# Mutating a minibinder against a prenyltransferase

The target is a prenyltransferase from Bifidobacterium pseudolongum.

Target sequence: MRESAARFIEQHARPLELAQYRVFFAEDDPNEVVEALLPFQNADGGFGHALEPDNWNPDSTPITTNDALLRLYDAGALDLNSDTAKRIAQYLLSGAEFDPHAMRWRFAVSGNIDHPHAIWWERHGDGIFGWNPTVSLAAFLVCMHAEGPWETLLAEAFDALEQSGASSGDELTCFMFA

Starting binder sequence: MFRELFENPDPTVEDIIEKLERHLEEEGPLSPDLAFAAFIKIISFFRRLHGSISEDDVERLLEVVVRLAQ

Co-folded model of the target and the binder:
Amino acid sequence: MRESAARFIEQHARPLELAQYRVFFAEDDPNEVVEALLPFQNADGGFGHALEPDNWNPDSTPITTNDALLRLYDAGALDLNSDTAKRIAQYLLSGAEFDPHAMRWRFAVSGNIDHPHAIWWERHGDGIFGWNPTVSLAAFLVCMHAEGPWETLLAEAFDALEQSGASSGDELTCFMFA
Amino acid sequence: MFRELFENPDPTVEDIIEKLERHLEEEGPLSPDLAFAAFIKIISFFRRLHGSISEDDVERLLEVVVRLAQ
């Protein structure tokens, strides 16, 4: 790896991306990723606060919470017995941004309009775009042994994947986590 | 732009680099926060898809990302 590029990331990246970079390539402590994520976690257990830098909604959303979950998983820091995991589960089970008729969490939430954001975060209609982030969130809840339709929802998602394949790399990422 | 990176569910590293370079040419640089978030997302994607990513590919991606962040 070129020294000047590595120095640039060390000097300019957010603590979060730097922690992940170091875990991936320098065998650093996975708990550094957990600690770097805490400022983005709200009292309800969900994540917001520009964790995704192109969406500045401070309130928790399913997609931002999913981003946090994936970052923990990729770093080997997802401890299902941890307070962090339990708080994520609490947020997801609250019913926030879950459409019970579609059985999906919303990708785009209405609150995004009130904060700086990229245009694709704007809600049109129900704000649901396939299985992102629903399949990964449901898989997490199954692993947490949460009561609900989560195993059935996972089975439906994988049936759909077999029939049509993933519609995007982001959707495929959710399935690979599951 | 970042949504476009992953429109194809099975991209190569070269596909991603080409899109990043096109963005830099057409739109100019990104904020460092966006650039490094994209870098981590790309690395994580290939680690999930293939189990690993070569050091050479990491270096190529990081060099492009640093250019985007400037």
């Amino acid at each position: 790896m070129r020294e000047s590029a590595a120095r640039f990331i060390e000097q300019h990246a957010r603590p979060l991306e730097l922690a992940q970079y170091r875990v991936f390539f320098a065998e650093d402590d996975p708990n550094e990723v957990v600690e770097a994520l805490l400022p983005f976690q709200n009292a309800d257990g969900g994540f917001g606060h520009a964790l995704e830098p192109d969406n500045w909604n401070p309130d928790s959303t399913p997609i931002t919470t999913n981003d946090a979950l994936l970052r923990l998983y990729d770093a080997g820091a997802l401890d299902l017995n941890s307070d962090t995991a339990k708080r994520i589960a609490q947020y997801l089970l609250s019913g926030a941004e879950f459409d019970p008729h579609a059985m999906r969490w919303r990708f785009a939430v209405s609150g995004n309009i009130d904060h700086p954001h990229a245009i694709w975060w704007e809600r049109h209609g129900d704000g649901i775009f396939g299985w992102n982030p629903t399949v990964s969130l449901a898989a997490f809840l199954v692993c947490m042994h949460a009561e609900g339709p989560w195993e059935t929802l996972l089975a439906e998602a994988f049936d759909a994947l077999e029939q049509s394949g993933a519609s995007s790399g982001d959707e495929l990422t959710c399935f690979m986590f599951a | 732009m970042f949504r476009e990176l992953f429109e194809n569910p099975d991209p190569t590293v070269e596909d991603i680099i080409e899109k990043l370079e096109r963005h830099l040419e057409e739109e100019g640089p990104l904020s460092p926060d966006l650039a490094f978030a994209a870098f981590i997302k790309i690395i994580s994607f290939f680690r999930r898809l293939h189990g690993s990513i070569s050091e050479d590919d990491v270096e190529r991606l990081l060099e492009v990302v640093v250019r985007l962040a400037q």

All structures and changes in binding described here are computed predictions, and none has been checked by experiment.

## R47L

Problem: Is R47L expected to make the binder stickier to the target?

Solution: No, about equally sticky. In binder helix 2, arginine and leucine both rest against target Phe24, suggesting that this contact needs only a hydrocarbon surface. The starting design remains the baseline.

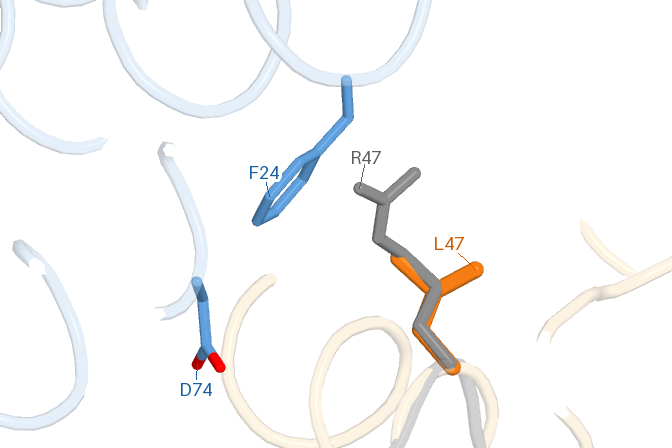
R47L near target Phe24 and Asp74, with the old side chain gray, the new one orange and target residues blue. Each close-up shows one of several predicted models, with close polar atoms joined by dashes; the text goes by what most predictions agree on, which may be fewer bonds.

## S44D+L62M

Problem: Is S44D+L62M predicted to strengthen or weaken binding?

Solution: Weaken it, so the baseline stands. Ser44 in helix 2 hydrogen-bonds to target Asp74, whereas aspartate puts like charges together. In helix 3, Met62 keeps leucine's contacts with target Met1 and Ala5 and adds Ile9, but some packing elsewhere disappears. Repulsion is a plausible cause, though neither mutation is tested alone.

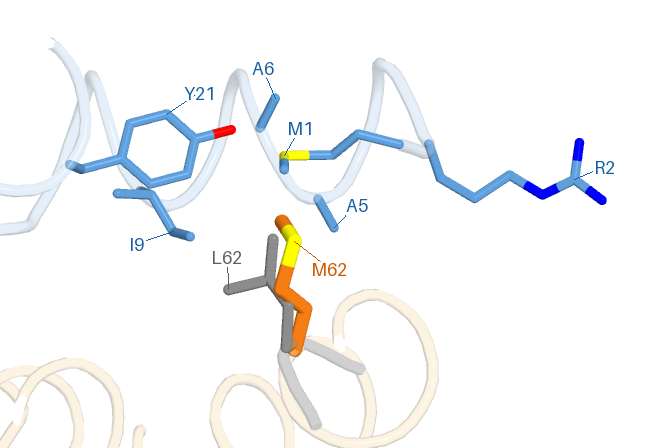
L62M among target Met1, Arg2, Ala5, Ala6, Ile9 and Tyr21.

## S44V

Problem: Quick check on S44V: predicted gain, loss or wash?

Solution: A wash, and it is not kept. Valine trades the hydrogen bond for packing against target Phe24 and Asp74, while binder Ile43 loses touch with Phe24. The hydrogen bond appears replaceable.

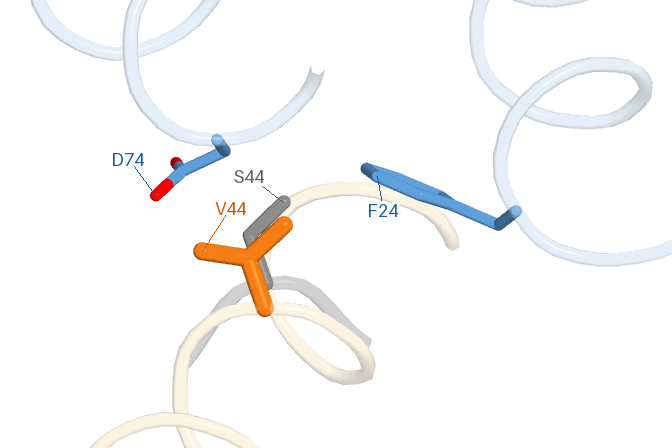
S44V beside target Phe24 and Asp74.

## R3Y

Problem: Does R3Y make the modelled binder stickier?

Solution: No, about equally sticky, so Arg3 stays. Both side chains at this loop position lie against target Trp120, and the aromatic ring finds no new partner.

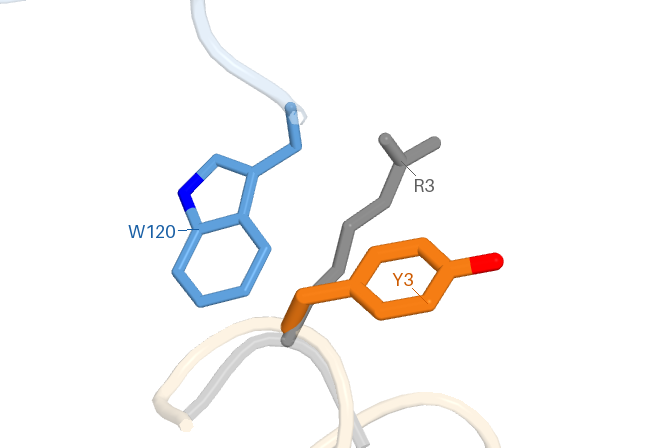
R3Y beside target Trp120.

## L34I+L49K

Problem: Is L34I+L49K predicted to strengthen or weaken binding?

Solution: Strengthen it, and this helix 2 mutant becomes the baseline. Ile34 retains target Pro53 but loses Asp54. Lys49 leans on target Met176, which leucine only grazed, perhaps using its long hydrocarbon stem. Binder Arg3 also reaches target Phe107. Neither mutation can be credited separately.

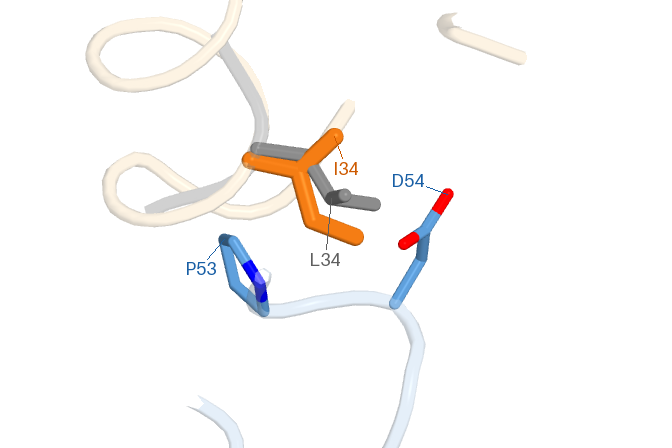
L34I beside target Pro53 and Asp54.

## R3E+R48K

Problem: Is R3E+R48K a predicted gain, loss or wash?

Solution: A wash, and neither is kept. Loop residue 3 shifts from target Phe107 to Trp120. In helix 2, Lys48 preserves arginine's salt bridge to target Asp74 and its contact with Met176, but loses Thr173.

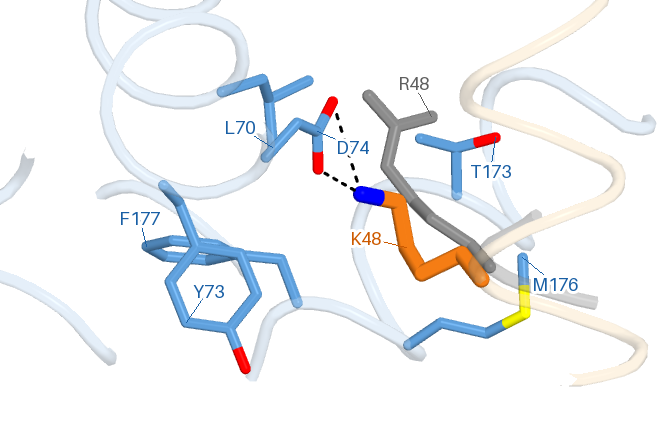
R48K with target Asp74, Thr173, Met176 and their neighbors.

## R3P

Problem: Is R3P expected to make the binder stickier?

Solution: Yes, stickier, and it joins the baseline. Proline meets target Trp120 in place of Phe107. Binder Met1 gains a backbone hydrogen bond to Trp120 and binder Ile34 regains target Asp54, although helix 3 loses some packing. Tyrosine and glutamate also reach Trp120 without evident benefit, so proline may help by restraining the loop.

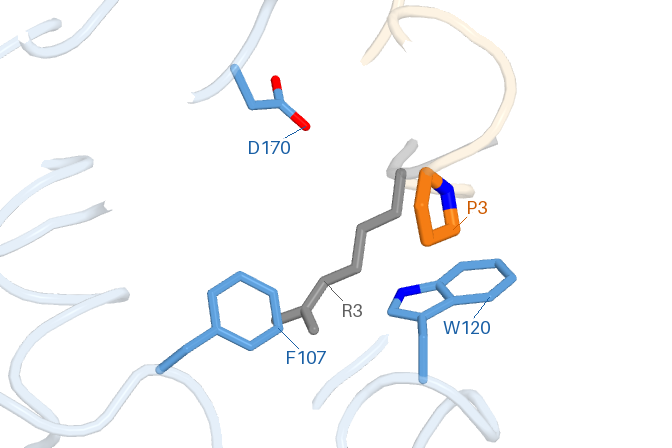
R3P with target Phe107, Trp120 and Asp170.

## E27K

Problem: Is E27K predicted to strengthen or weaken binding?

Solution: Neither, and the baseline holds. This helix 1 position makes no lasting contact with the target whichever charge it carries.

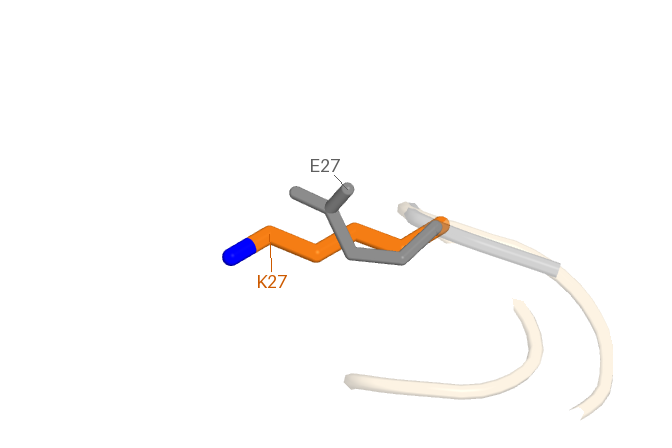
E27K, with no target residue close enough to show.

## D33E+F36Y

Problem: Quick check on D33E+F36Y: predicted gain, loss or wash?

Solution: A loss, so both helix 2 mutations are dropped. Phe36 nestles among target Phe8, Ile9, His12, Ala13 and Glu17; tyrosine loses Phe8 and Glu17. Glu33 keeps target Arg14 but loses Pro53, and binder Ile40 and Ala69 also shed contacts. The added hydroxyl may fit poorly, though its effect is not isolated.

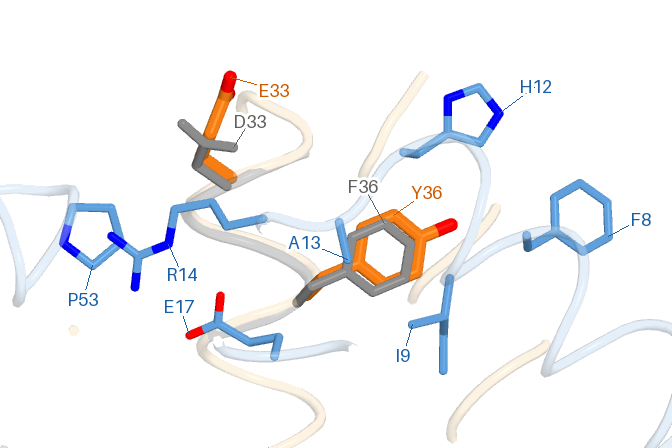
D33E+F36Y with target Phe8, Ile9, His12, Ala13, Arg14, Glu17 and Pro53.

## F2Y+K49R

Problem: Does F2Y+K49R make the modelled binder stickier?

Solution: No, about equally sticky, and the pair is set aside. Loop residue 2 moves from target Trp120 to Asp54. Arg49 rests on target Met176, which lysine only brushes in this baseline, while binder Phe45 loses that contact. These exchanges may cancel out.

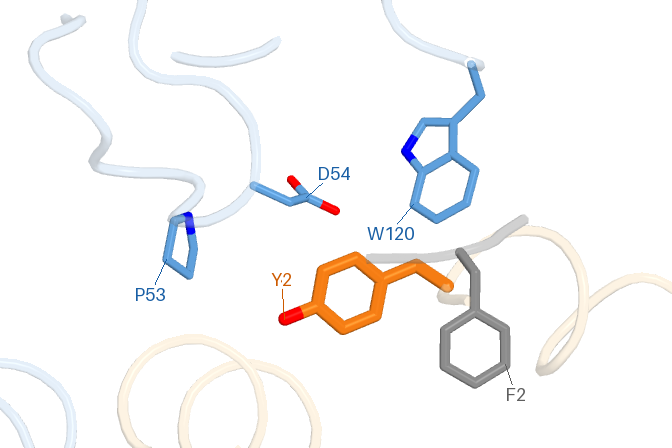
F2Y near target Pro53, Asp54 and Trp120.

## F6W

Problem: Is F6W predicted to strengthen or weaken binding?

Solution: Neither, so Phe6 stays. This loop residue keeps its backbone hydrogen bond to target Gly169, and the larger ring adds Asp170. Meanwhile, binder Met1 exchanges its backbone hydrogen bonds to target Asp54 and Trp120 for contact with Pro53.

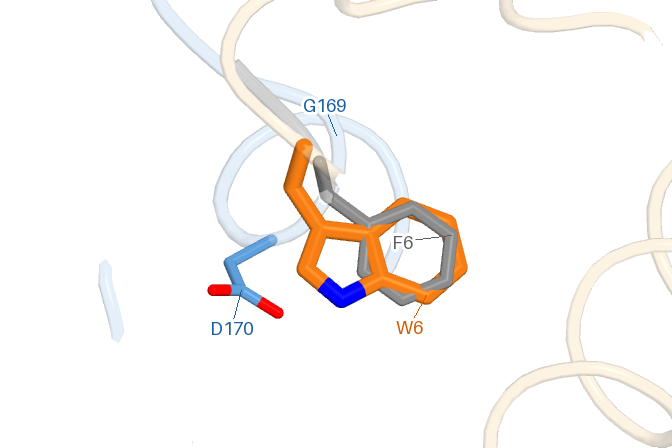
F6W beside target Gly169 and Asp170.

## F2L+R48A

Problem: Is F2L+R48A a predicted gain, loss or wash?

Solution: A wash, leaving the baseline unchanged. Leu2 only skims target Trp120, where phenylalanine rested, and binder Met1 loses its backbone hydrogen bonds. Ala48 keeps target Met176 but gives up the salt bridge to Asp74. Binder Arg47 takes over that bridge, which may compensate.

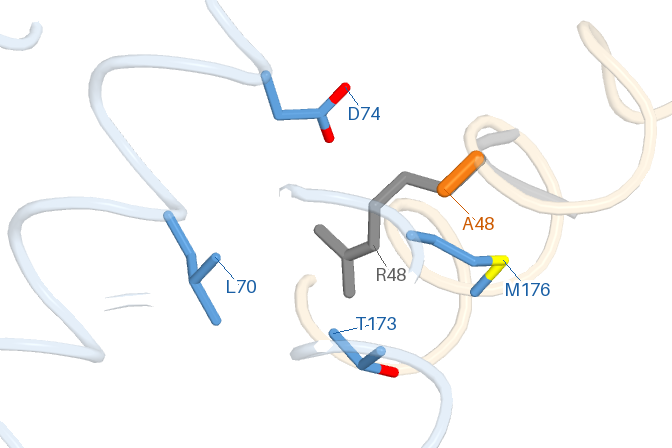
R48A with target Leu70, Asp74, Thr173 and Met176.

## D33S+R48Y

Problem: Is D33S+R48Y expected to make the binder stickier?

Solution: No, less sticky, and it is discarded. Ser33 loses target Pro53. Tyr48 hydrogen-bonds to the backbone of target Leu70 and spreads over Tyr73, Thr173 and Phe177, but forfeits the Asp74 salt bridge. Both mutants that replace binder Asp33 lose its Pro53 contact and fare worse, hinting that it matters, though neither isolates it.

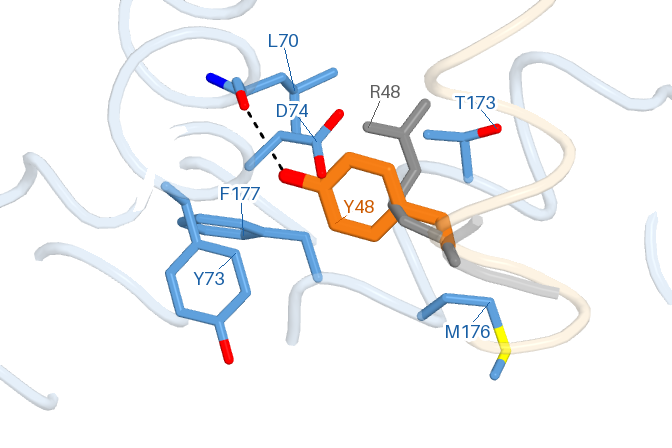
R48Y among target Leu70, Tyr73, Asp74, Thr173, Met176 and Phe177.

## E63S

Problem: Is E63S predicted to strengthen or weaken binding?

Solution: Neither, so Glu63 remains. In this baseline, the helix 3 glutamate scarcely reaches target Arg2, so serine, with no lasting contact, seems to give up little.

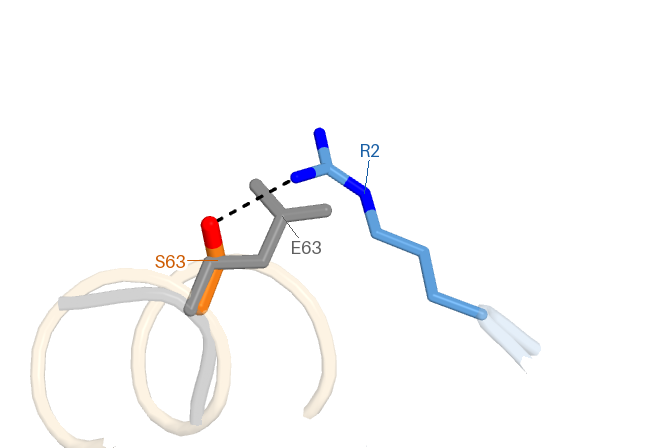
E63S near target Arg2.

## N8R

Problem: Quick check on N8R: predicted gain, loss or wash?

Solution: A wash, and it is not adopted. The loop's faint contact with target Gly169 becomes a hydrogen bond between backbones, and binder Phe6 reaches target Asp170. The contacts do not explain why no benefit follows.

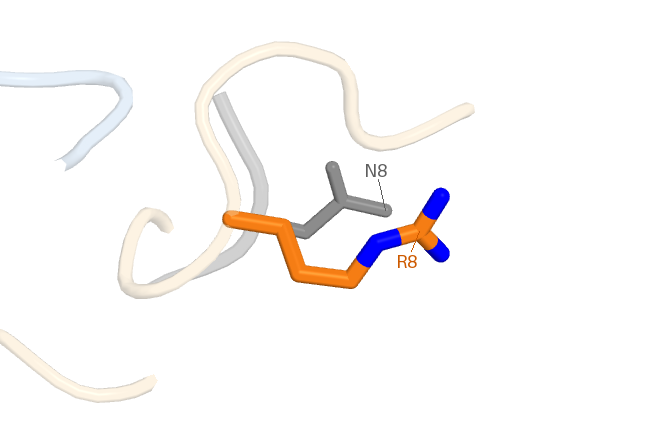
N8R, with no target residue close enough to show.

## F36H

Problem: Does F36H make the modelled binder stickier?

Solution: No, less sticky, so Phe36 stays. Histidine retains target Ile9, His12, Ala13 and Glu17 but loses Phe8, as tyrosine does. This partly hydrophobic patch probably prefers a nonpolar ring.

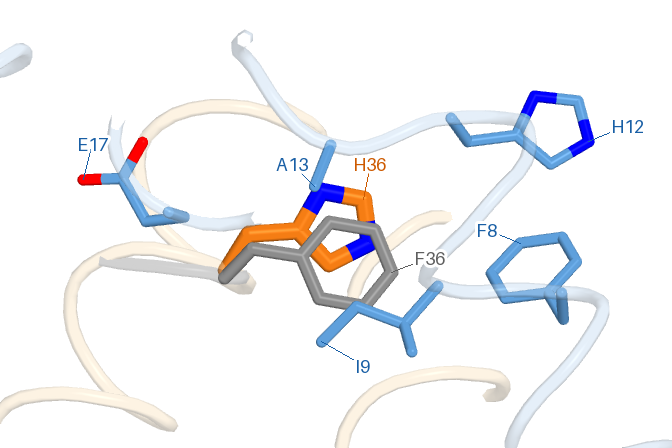
F36H among target Phe8, Ile9, His12, Ala13 and Glu17.

## S44G

Problem: Is S44G predicted to strengthen or weaken binding?

Solution: Strengthen it greatly, and it joins the baseline. Glycine gives up the hydrogen bond to target Asp74 and hardly contacts it. Binder Phe39 gains target Phe25 and binder Arg48 gains target Tyr73, while binder Phe45 loses target Met176. Removing the side chain may let helix 2 settle in a way that serine, valine and aspartate prevent, despite glycine's usual cost to helix stability.

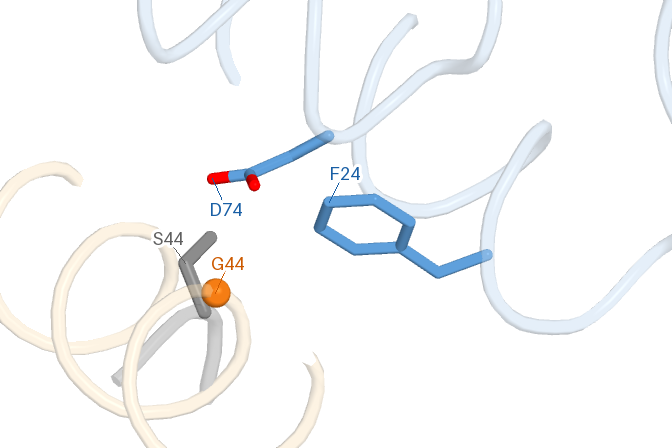
S44G beside target Phe24 and Asp74.

## What this target wants

The best design carries R3P+L34I+S44G+L49K. It is predicted to bind far better than the start, with a confidently modelled interface.

Final binder sequence: MFPELFENPDPTVEDIIEKLERHLEEEGPLSPDIAFAAFIKIIGFFRRKHGSISEDDVERLLEVVVRLAQ

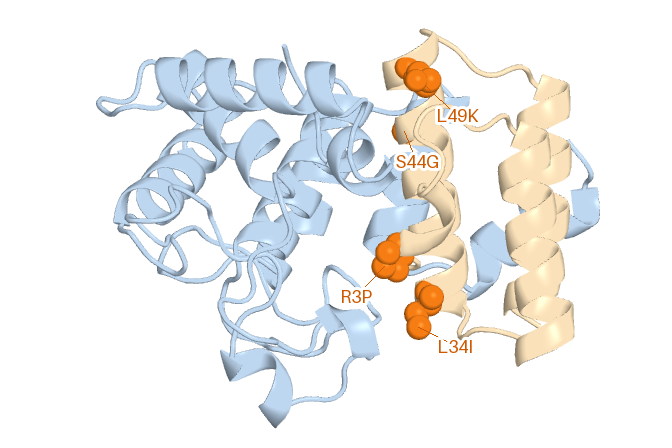
The final complex, with the target pale blue, the binder pale orange and the changed side chains as orange spheres.

The predictions favor an interface built on binder helix 2. Nonpolar Phe36 covers the patch around target Phe8 and Ile9, while binder Phe39, Ile40 and Ile43 meet the aromatic surface of target Tyr21, Phe24 and Phe25. Binder Lys41 and Arg48 pair with target Glu52 and Asp74, respectively, though the latter bridge appears replaceable. Helix 3 adds hydrophobic contacts through Val58, Leu62 and Val66.

The clearest predicted preferences are glycine at binder position 44 and proline at position 3, beside target Trp120. Binder Ile34 and Lys49 are favored as a pair. The predictions argue against a more polar ring at position 36 and, less certainly, against a negative charge at 44 or replacing Asp33. Extra contacts alone are no assurance of better predicted binding.